User: The target is a HYDIN/VesB/CFA65-like Ig-like domain-containing protein from Geobacteraceae.

Target sequence: MKKLSLLTICLVLLFFTTAHTSSQLVVPESSFNFGTLVQGEKLHHTFSIKNNGDSPLSILRVVPSCGCTAANVSSPVIQPGKSGEIKIVFDSTNFTGKVTKNIAIETNDPKASTYTLSLNGTIIEEVQITPRQLNLGQIKAGNSTKSNVTLINRGNRPLKIISVKAQIPQITAEIKKQQLKSGESATIEITVTPKATDRILSGYLTITTDSPKKGEIVIPVYGSPTR

Starting minibinder: SLFKIQLNILEKYLEKVLAILEGSDEEESKKAIEKTNFILFQVRYSKNKASEFSKKEQKKAFRKLQKRLNSNQSYIQKQIKKVKKKKKF

This is the structural model for those sequences.
Amino acid sequence: MKKLSLLTICLVLLFFTTAHTSSQLVVPESSFNFGTLVQGEKLHHTFSIKNNGDSPLSILRVVPSCGCTAANVSSPVIQPGKSGEIKIVFDSTNFTGKVTKNIAIETNDPKASTYTLSLNGTIIEEVQITPRQLNLGQIKAGNSTKSNVTLINRGNRPLKIISVKAQIPQITAEIKKQQLKSGESATIEITVTPKATDRILSGYLTITTDSPKKGEIVIPVYGSPTR
Amino acid sequence: SLFKIQLNILEKYLEKVLAILEGSDEEESKKAIEKTNFILFQVRYSKNKASEFSKKEQKKAFRKLQKRLNSNQSYIQKQIKKVKKKKKF
């Protein structure tokens, strides 16, 4: 009787002292909308992560969805109640339009063994040109018809327009502003004069810039000569 | 080169097509004129850049141009026939 009661009390006390401990991953913001990024730029972003558990949280692996993204963790182990950082660099060089880039983190948290961070946004071209083609409609032969093309520097660095060349002599082009700061625009004035004998008018404009991605921009120019 | 010869032939063909279509004021001919001008633009651009292409790139570029013409050929020919029928009067 005494032997069993003391042994039973000790076994019950040992059983009640075996509490489960675990790490607990908390990600306050798992998705970042970077808005608009110019193609060729790198996005830098830092995700915060926290251990709300009572044992160490291990970041076993950080795996971006593509080679366009690099990820670096501040510490592979985050102590209870402490925070860490995952620093992201996304290279936009090969993307345009809407993008979503995922970063998987592998942890020792049994409820978050894999967790996904994401970047969302829109990649725009450094040089915007409007319109992308000129259809002049009916144009009277022997007369000059004027039109224009607008070039906008959407990038974050100066843009130089090196040259504007027309493919046929019936098309001439002038540009006054060849140095564009970020956000600035230039107008290319196009004059089209069909020859008296022209039955068709079809050519193109070549714009050369110092942009790595938009070094050459080609714009079709055509119209229907009339008498 | 064979590539430049092929492009010259295609350019002359497309110029003749445009000249026929431009002789009509029909609204239906406007779309055919637009399609033909776009193909002609690509032919002329390819001619200008021909020395920068390898033989493999030349074959690929010409195949692309042929595919574009073929996908529009029945429509363009239909519009040419319409224009020619009206000119018989």

Advisor: All structures and binding changes here come from a model's prediction of each variant's interface, not from measurement.

User: What do F41Y and N48W do in the binder's second helix?

Advisor: The pair is predicted to bind far worse. F41 rests against target Y204, V218 and P220, while N48 only grazes Y204. The variant cannot be placed reliably, so its contacts are unknown. An added hydroxyl or a bulky indole may fit poorly here.

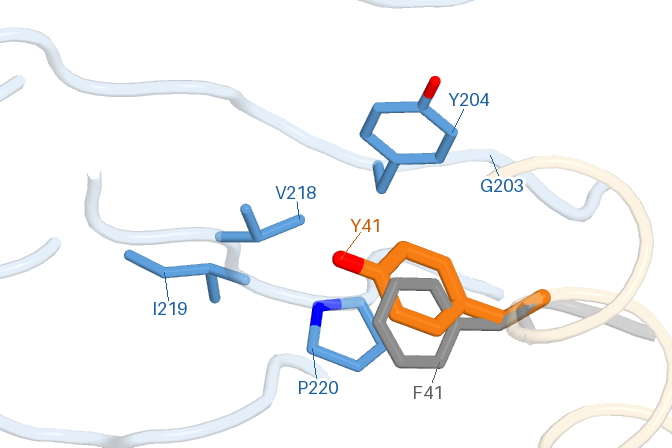
F41Y overlaid on the baseline pose near target Y204, V218 and P220, with the old side chain gray, the new one orange and target residues blue. Dashes in these pictures mark polar contacts in a single prediction; a bond that most other predictions lack is treated as absent in the text.

User: What about E15D in the first helix, with D25S in a loop?

Advisor: They underperform badly in silico. E15 lies against target I200, D25 brushes target Q138, and the variant has no dependable pose. The shorter aspartate might fail to reach I200.

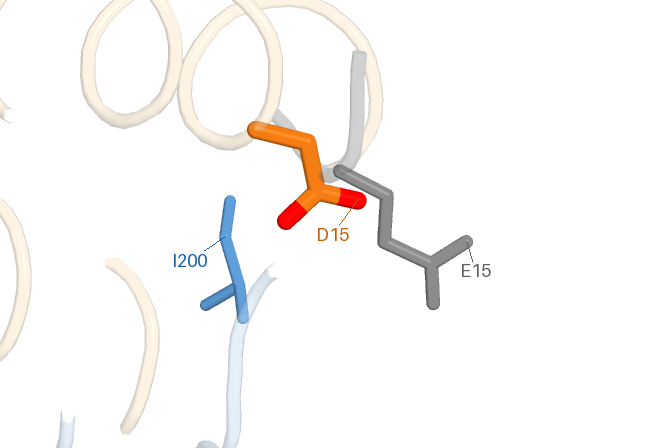
E15D beside target I200.

User: And L18M with I33H?

Advisor: These are predicted to be very harmful. L18, in the first helix, meets target I200, while I33, in the second, has no steady partner. The new placement is uncertain, but leucine may suit that nonpolar contact better than flexible methionine.

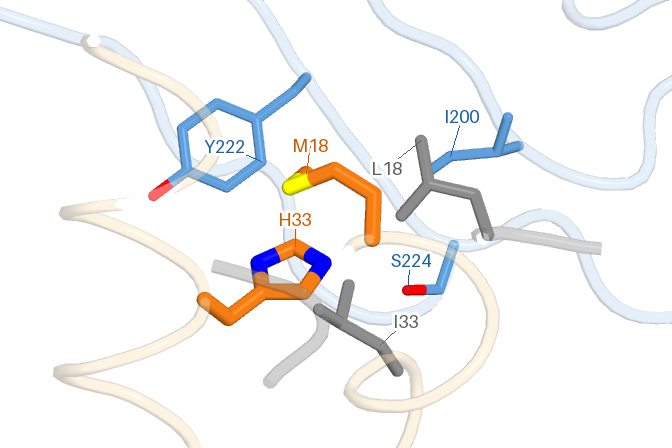
L18M and I33H near target I200, Y222 and S224.

User: How does N37F fare in the second helix?

Advisor: It is predicted to bind better and becomes the baseline. N37 hydrogen-bonds to target S202 and touches Y222. Phenylalanine gives up that bond but spreads across target I200, S202, Y222 and G223, suggesting that this patch rewards broad nonpolar coverage. Elsewhere, binder E34 gains a hydrogen bond to target N135, and binder E15 leaves I200.

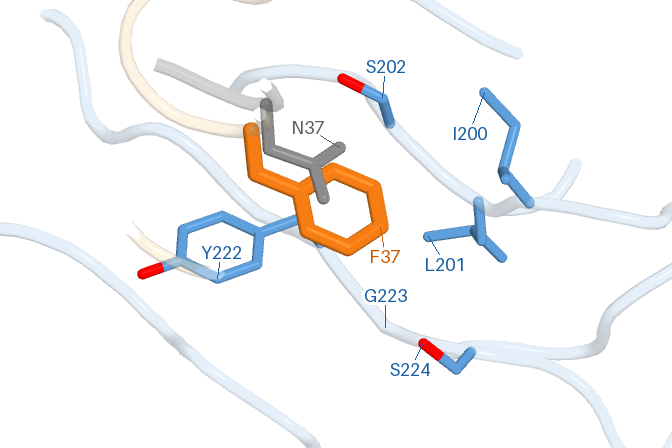
N37F among target I200, S202, Y222 and G223.

User: What if I33L and F37L follow?

Advisor: That variant underperforms in silico. L37 keeps only target Y222, and L33 loses a faint touch on target S224. Although binder E22 gains contact with target R199 and I200, leucine seems too small to replace the ring.

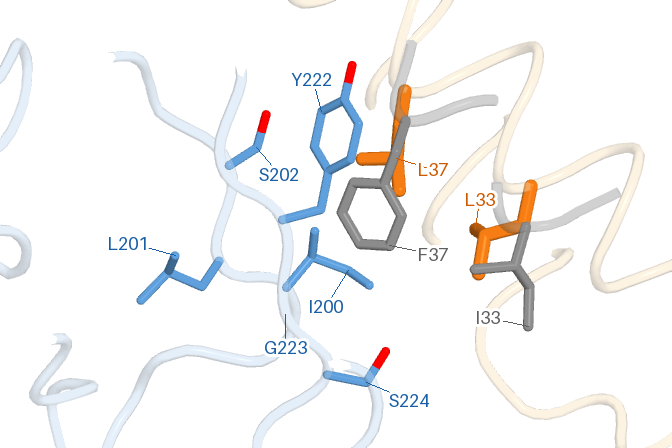
F37L and I33L near target I200, S202, Y222 and S224.

User: How about E26G and F41A, both in the second helix?

Advisor: Predicted binding is worse. Position 26 has no steady contact either way, but A41 keeps only target P220, losing Y204 and V218 and probably leaving a gap. Binder L18 also loses target I200, and binder R44 trades its bond to the target S202 backbone for one to the side chain.

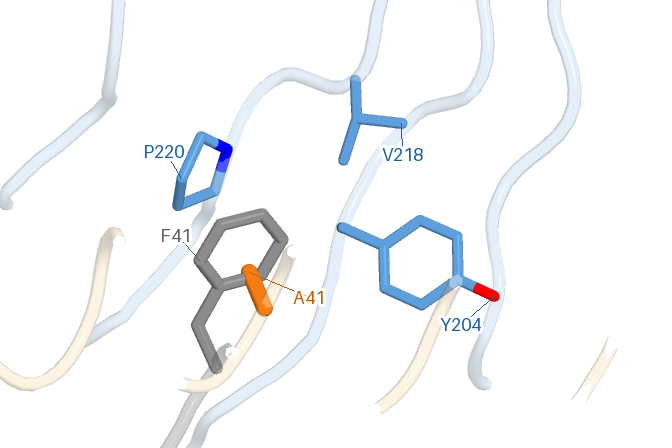
F41A facing target Y204, V218 and P220.

User: And F38H with R44L, along the same helix?

Advisor: The round is predicted to be very harmful. F38 touches target P220, and R44 hydrogen-bonds to the target backbone at S202. No reliable pose emerges, though a leucine side chain cannot supply that bond.

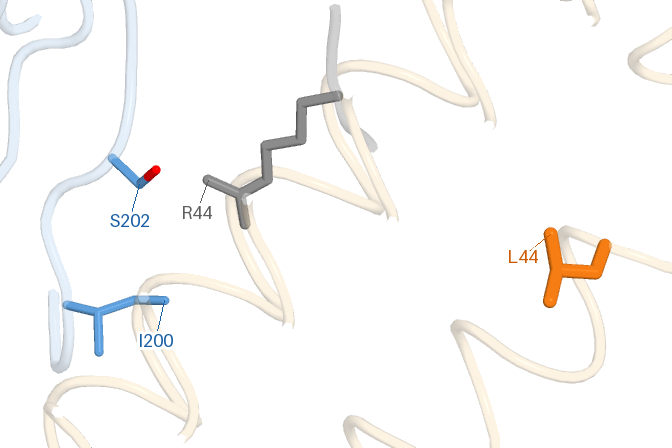
R44L overlaid on the baseline pose near target I200 and S202.

User: What happens when F37L and F41Y are combined?

Advisor: They fall far below the baseline in silico. The original rings cover neighboring target patches around Y222 and Y204. Altering both may weaken the nonpolar center, but the new contacts are unresolved.

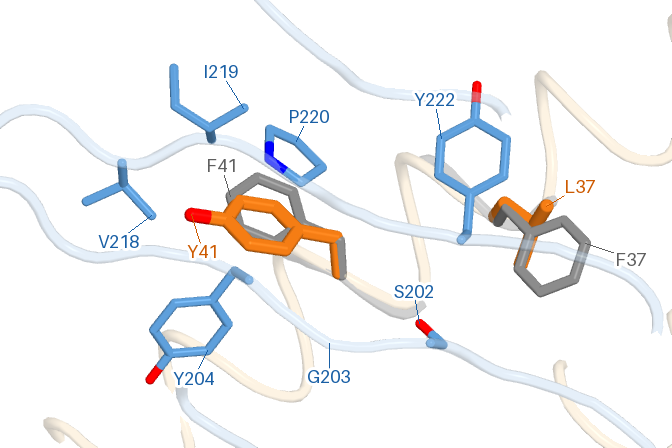
F37L and F41Y overlaid on the baseline pose near target Y204, P220 and Y222.

User: What about L40H and R44Y in the second helix?

Advisor: Much worse binding is predicted. L40 skims target I200 and S202, where R44 bonds to the backbone. Rings may be awkward in this space, although there is no trustworthy pose to confirm it.

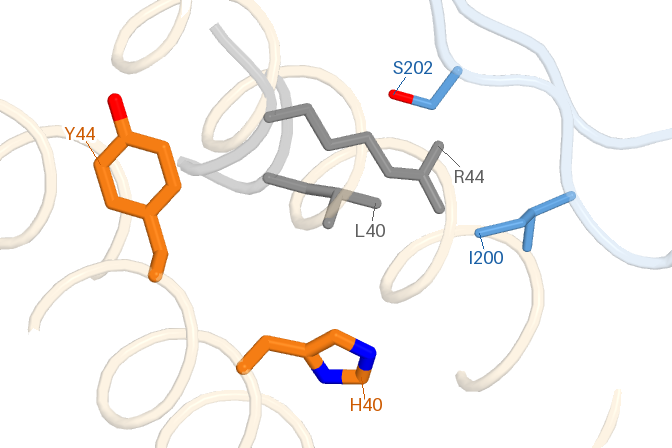
L40H and R44Y overlaid on the baseline pose beside target I200 and S202.

User: And F38V with F41L?

Advisor: This pair underperforms severely in silico. Both phenylalanines touch target P220, and F41 also reaches Y204 and V218. The variant's position is unclear, but smaller aliphatic groups plausibly cover this strand surface less well.

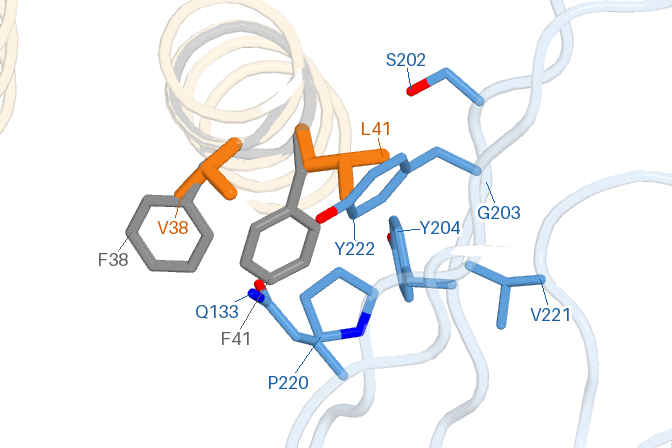
F41L and F38V overlaid on the baseline pose near target Y204, P220 and Y222.

User: What does E34R do alone?

Advisor: It is predicted to be very harmful. E34, in the second helix, hydrogen-bonds to target N135. Arginine reverses the charge and replaces an acceptor with a longer donor, which may break that pairing, though the complex is too uncertain to tell.

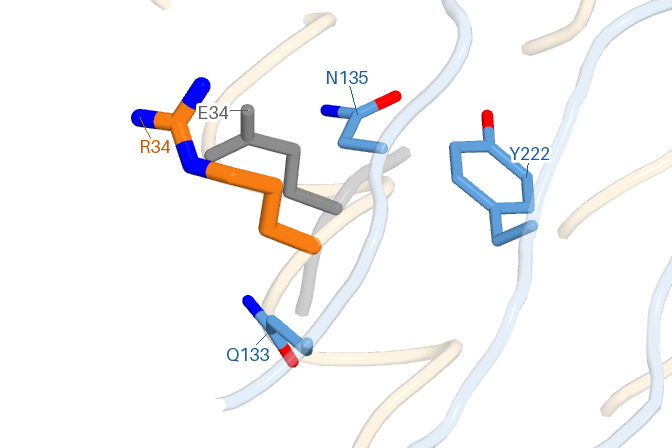
E34R near target Q133, N135 and Y222.

User: How do E22Q and R44K fare?

Advisor: They outperform the baseline in silico, and both carry forward. In the first helix, E22 only grazes target R199 and P225, whereas neutral Q22 sits against target S224 and hydrogen-bonds to it. K44 preserves the positive charge and the bond to the target S202 backbone. Binder E15 and L40 also settle against target I200 and S202, respectively. The glutamine bond may explain the gain, but neither edit is tested alone.

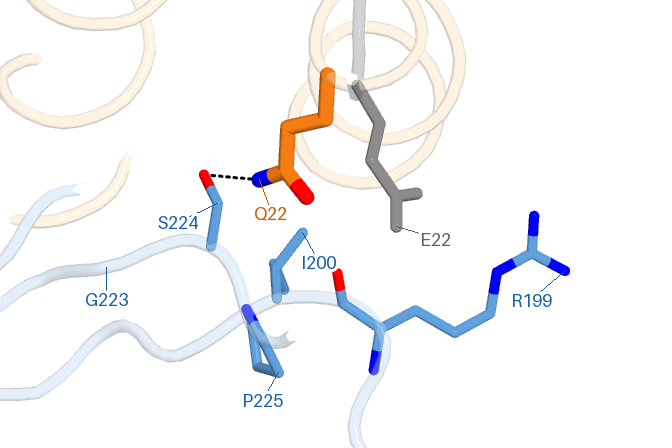
E22Q near target R199, S224 and P225.

User: What about F37W with K44Y?

Advisor: The variant is predicted to bind far worse. In this baseline, F37 lies on target S202 and Y222, and K44 bonds to the S202 backbone. Larger rings might crowd that shared site, but their contacts cannot be assigned.

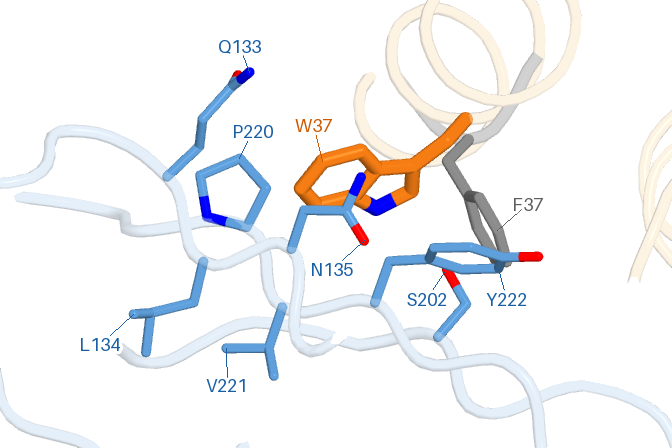
F37W near target N135, S202 and Y222.

User: And E34A with F41W?

Advisor: These also underperform badly in silico. Alanine cannot keep E34's bond to target N135, and tryptophan may overfill F41's site on target Y204, V218 and P220. Without a credible pose, either could be responsible.

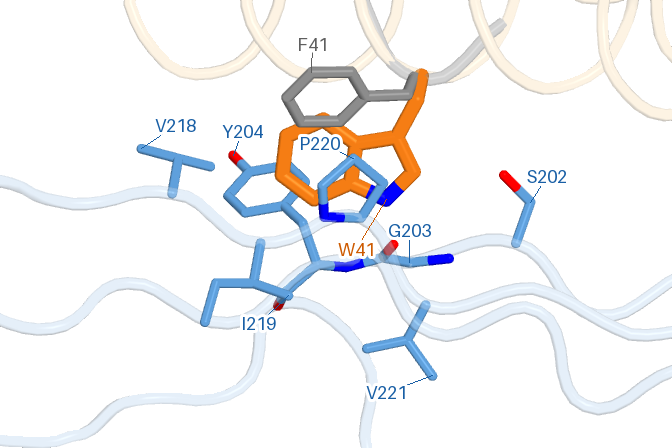
F41W overlaid on the baseline pose near target Y204, V218 and P220.

User: What do K44Q and Y45I do in the second helix?

Advisor: They are predicted to be very harmful. Q44 keeps the backbone bond to target S202, adds one to its side chain and touches Y204. I45 still meets target Y204 and V218 but loses tyrosine's contact and hydrogen bond with E216. That loss, or the missing positive charge, may outweigh the additions.

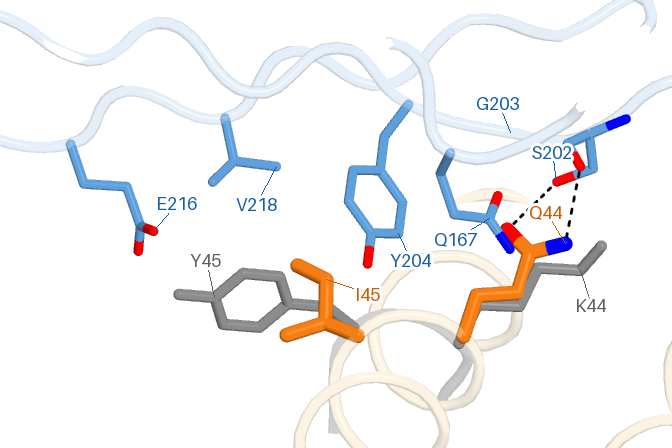
K44Q and Y45I near target S202, Y204, E216 and V218.

User: How does F41I do by itself?

Advisor: Predicted binding is far worse. Isoleucine keeps target Y204 and P220 but exchanges V218 for Y222. Since it is also nonpolar, this isolated edit suggests that the flat ring's shape and reach matter.

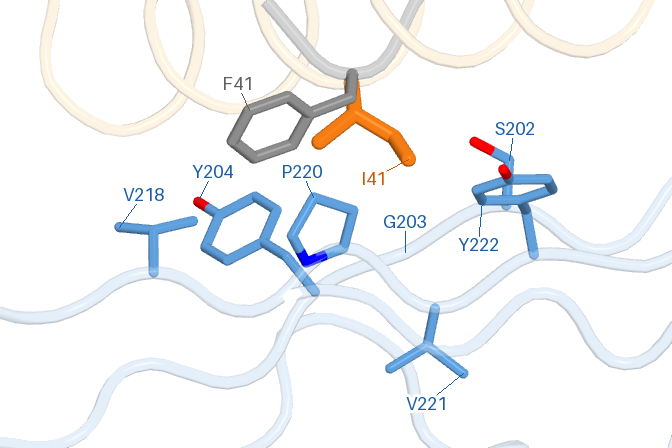
F41I among target Y204, V218, P220 and Y222.

User: And A19L in the first helix, with F41Y?

Advisor: The pair underperforms in silico. Unlike alanine, L19 reaches target R199 and I200, and Y41 retains target Y204, V218 and P220. Binder K44 loses its bond to the target S202 backbone, but the contacts otherwise leave the decline unexplained.

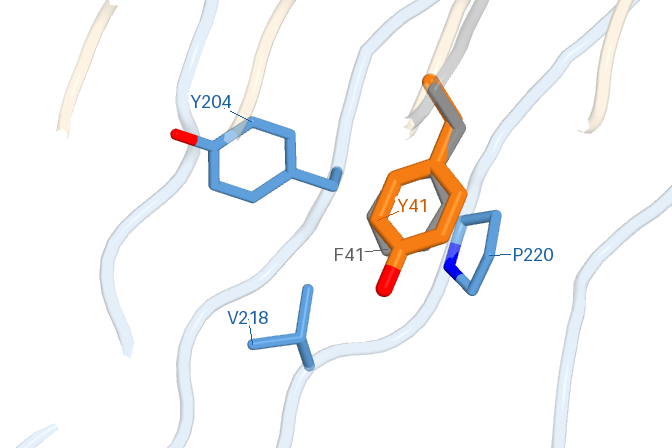
F41Y against target Y204, V218 and P220.

User: What about A19E with N48D?

Advisor: Together they are predicted to be helpful, and both are kept. A19 has no steady partner, while E19 lies against target R199. D48 keeps asparagine's hydrogen bond to target Y204 and adds one to Q167. Glutamate may suit the nearby positive charge, and aspartate is a good acceptor, but their contributions cannot be separated. Binder F38 also regains target P220.

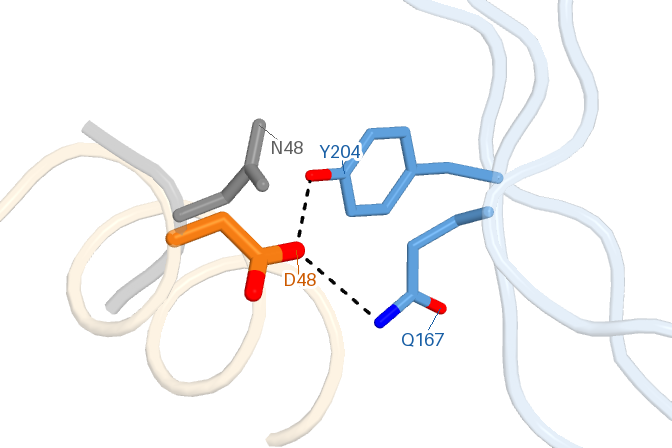
N48D beside target Q167 and Y204.

User: Which design is best overall?

Advisor: The one carrying A19E, E22Q, N37F, R44K and N48D. It is predicted to bind far better than the start, with a confidently modelled interface.

Final sequence: SLFKIQLNILEKYLEKVLEILQGSDEEESKKAIEKTFFILFQVKYSKDKASEFSKKEQKKAFRKLQKRLNSNQSYIQKQIKKVKKKKKF

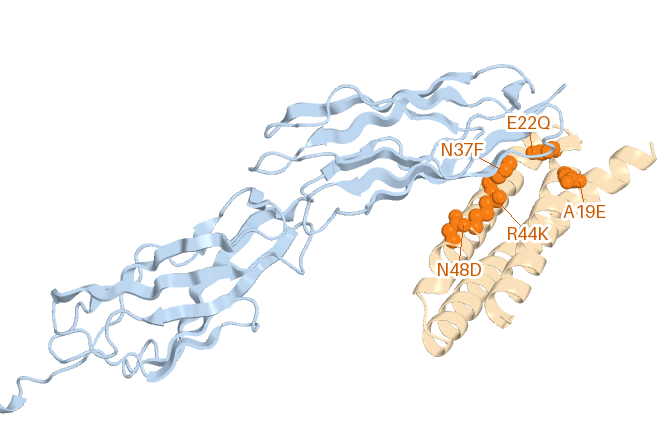
The final complex, with the target pale blue, the binder pale orange and side chains that differ from the start as orange spheres.

User: What does this target want from a binder?

Advisor: The predictions favor an aromatic second helix lying across the target's strands: F37 on target I200, S202, Y222 and G223, F38 on P220, and F41 on Y204, V218 and P220. Binder Y45 extends that cover and hydrogen-bonds to target E216.

Around this center, they favor polar partners: binder E34 for target N135, Q22 for S224 and the R199 backbone, D48 for Q167 and Y204, and K49 for a salt bridge with E216. Binder K44 stays against target S202, though without its earlier hydrogen bond. In the first helix, E15 and L18 cover target I200, and E19 meets target R199.

They disfavor isoleucine at binder position 41 and arginine at 34 most clearly. Every other replacement tried at 41 also fares worse, as do leucine or tryptophan at 37, leucine, tyrosine or glutamine at 44, and isoleucine at 45, although that evidence comes from paired edits.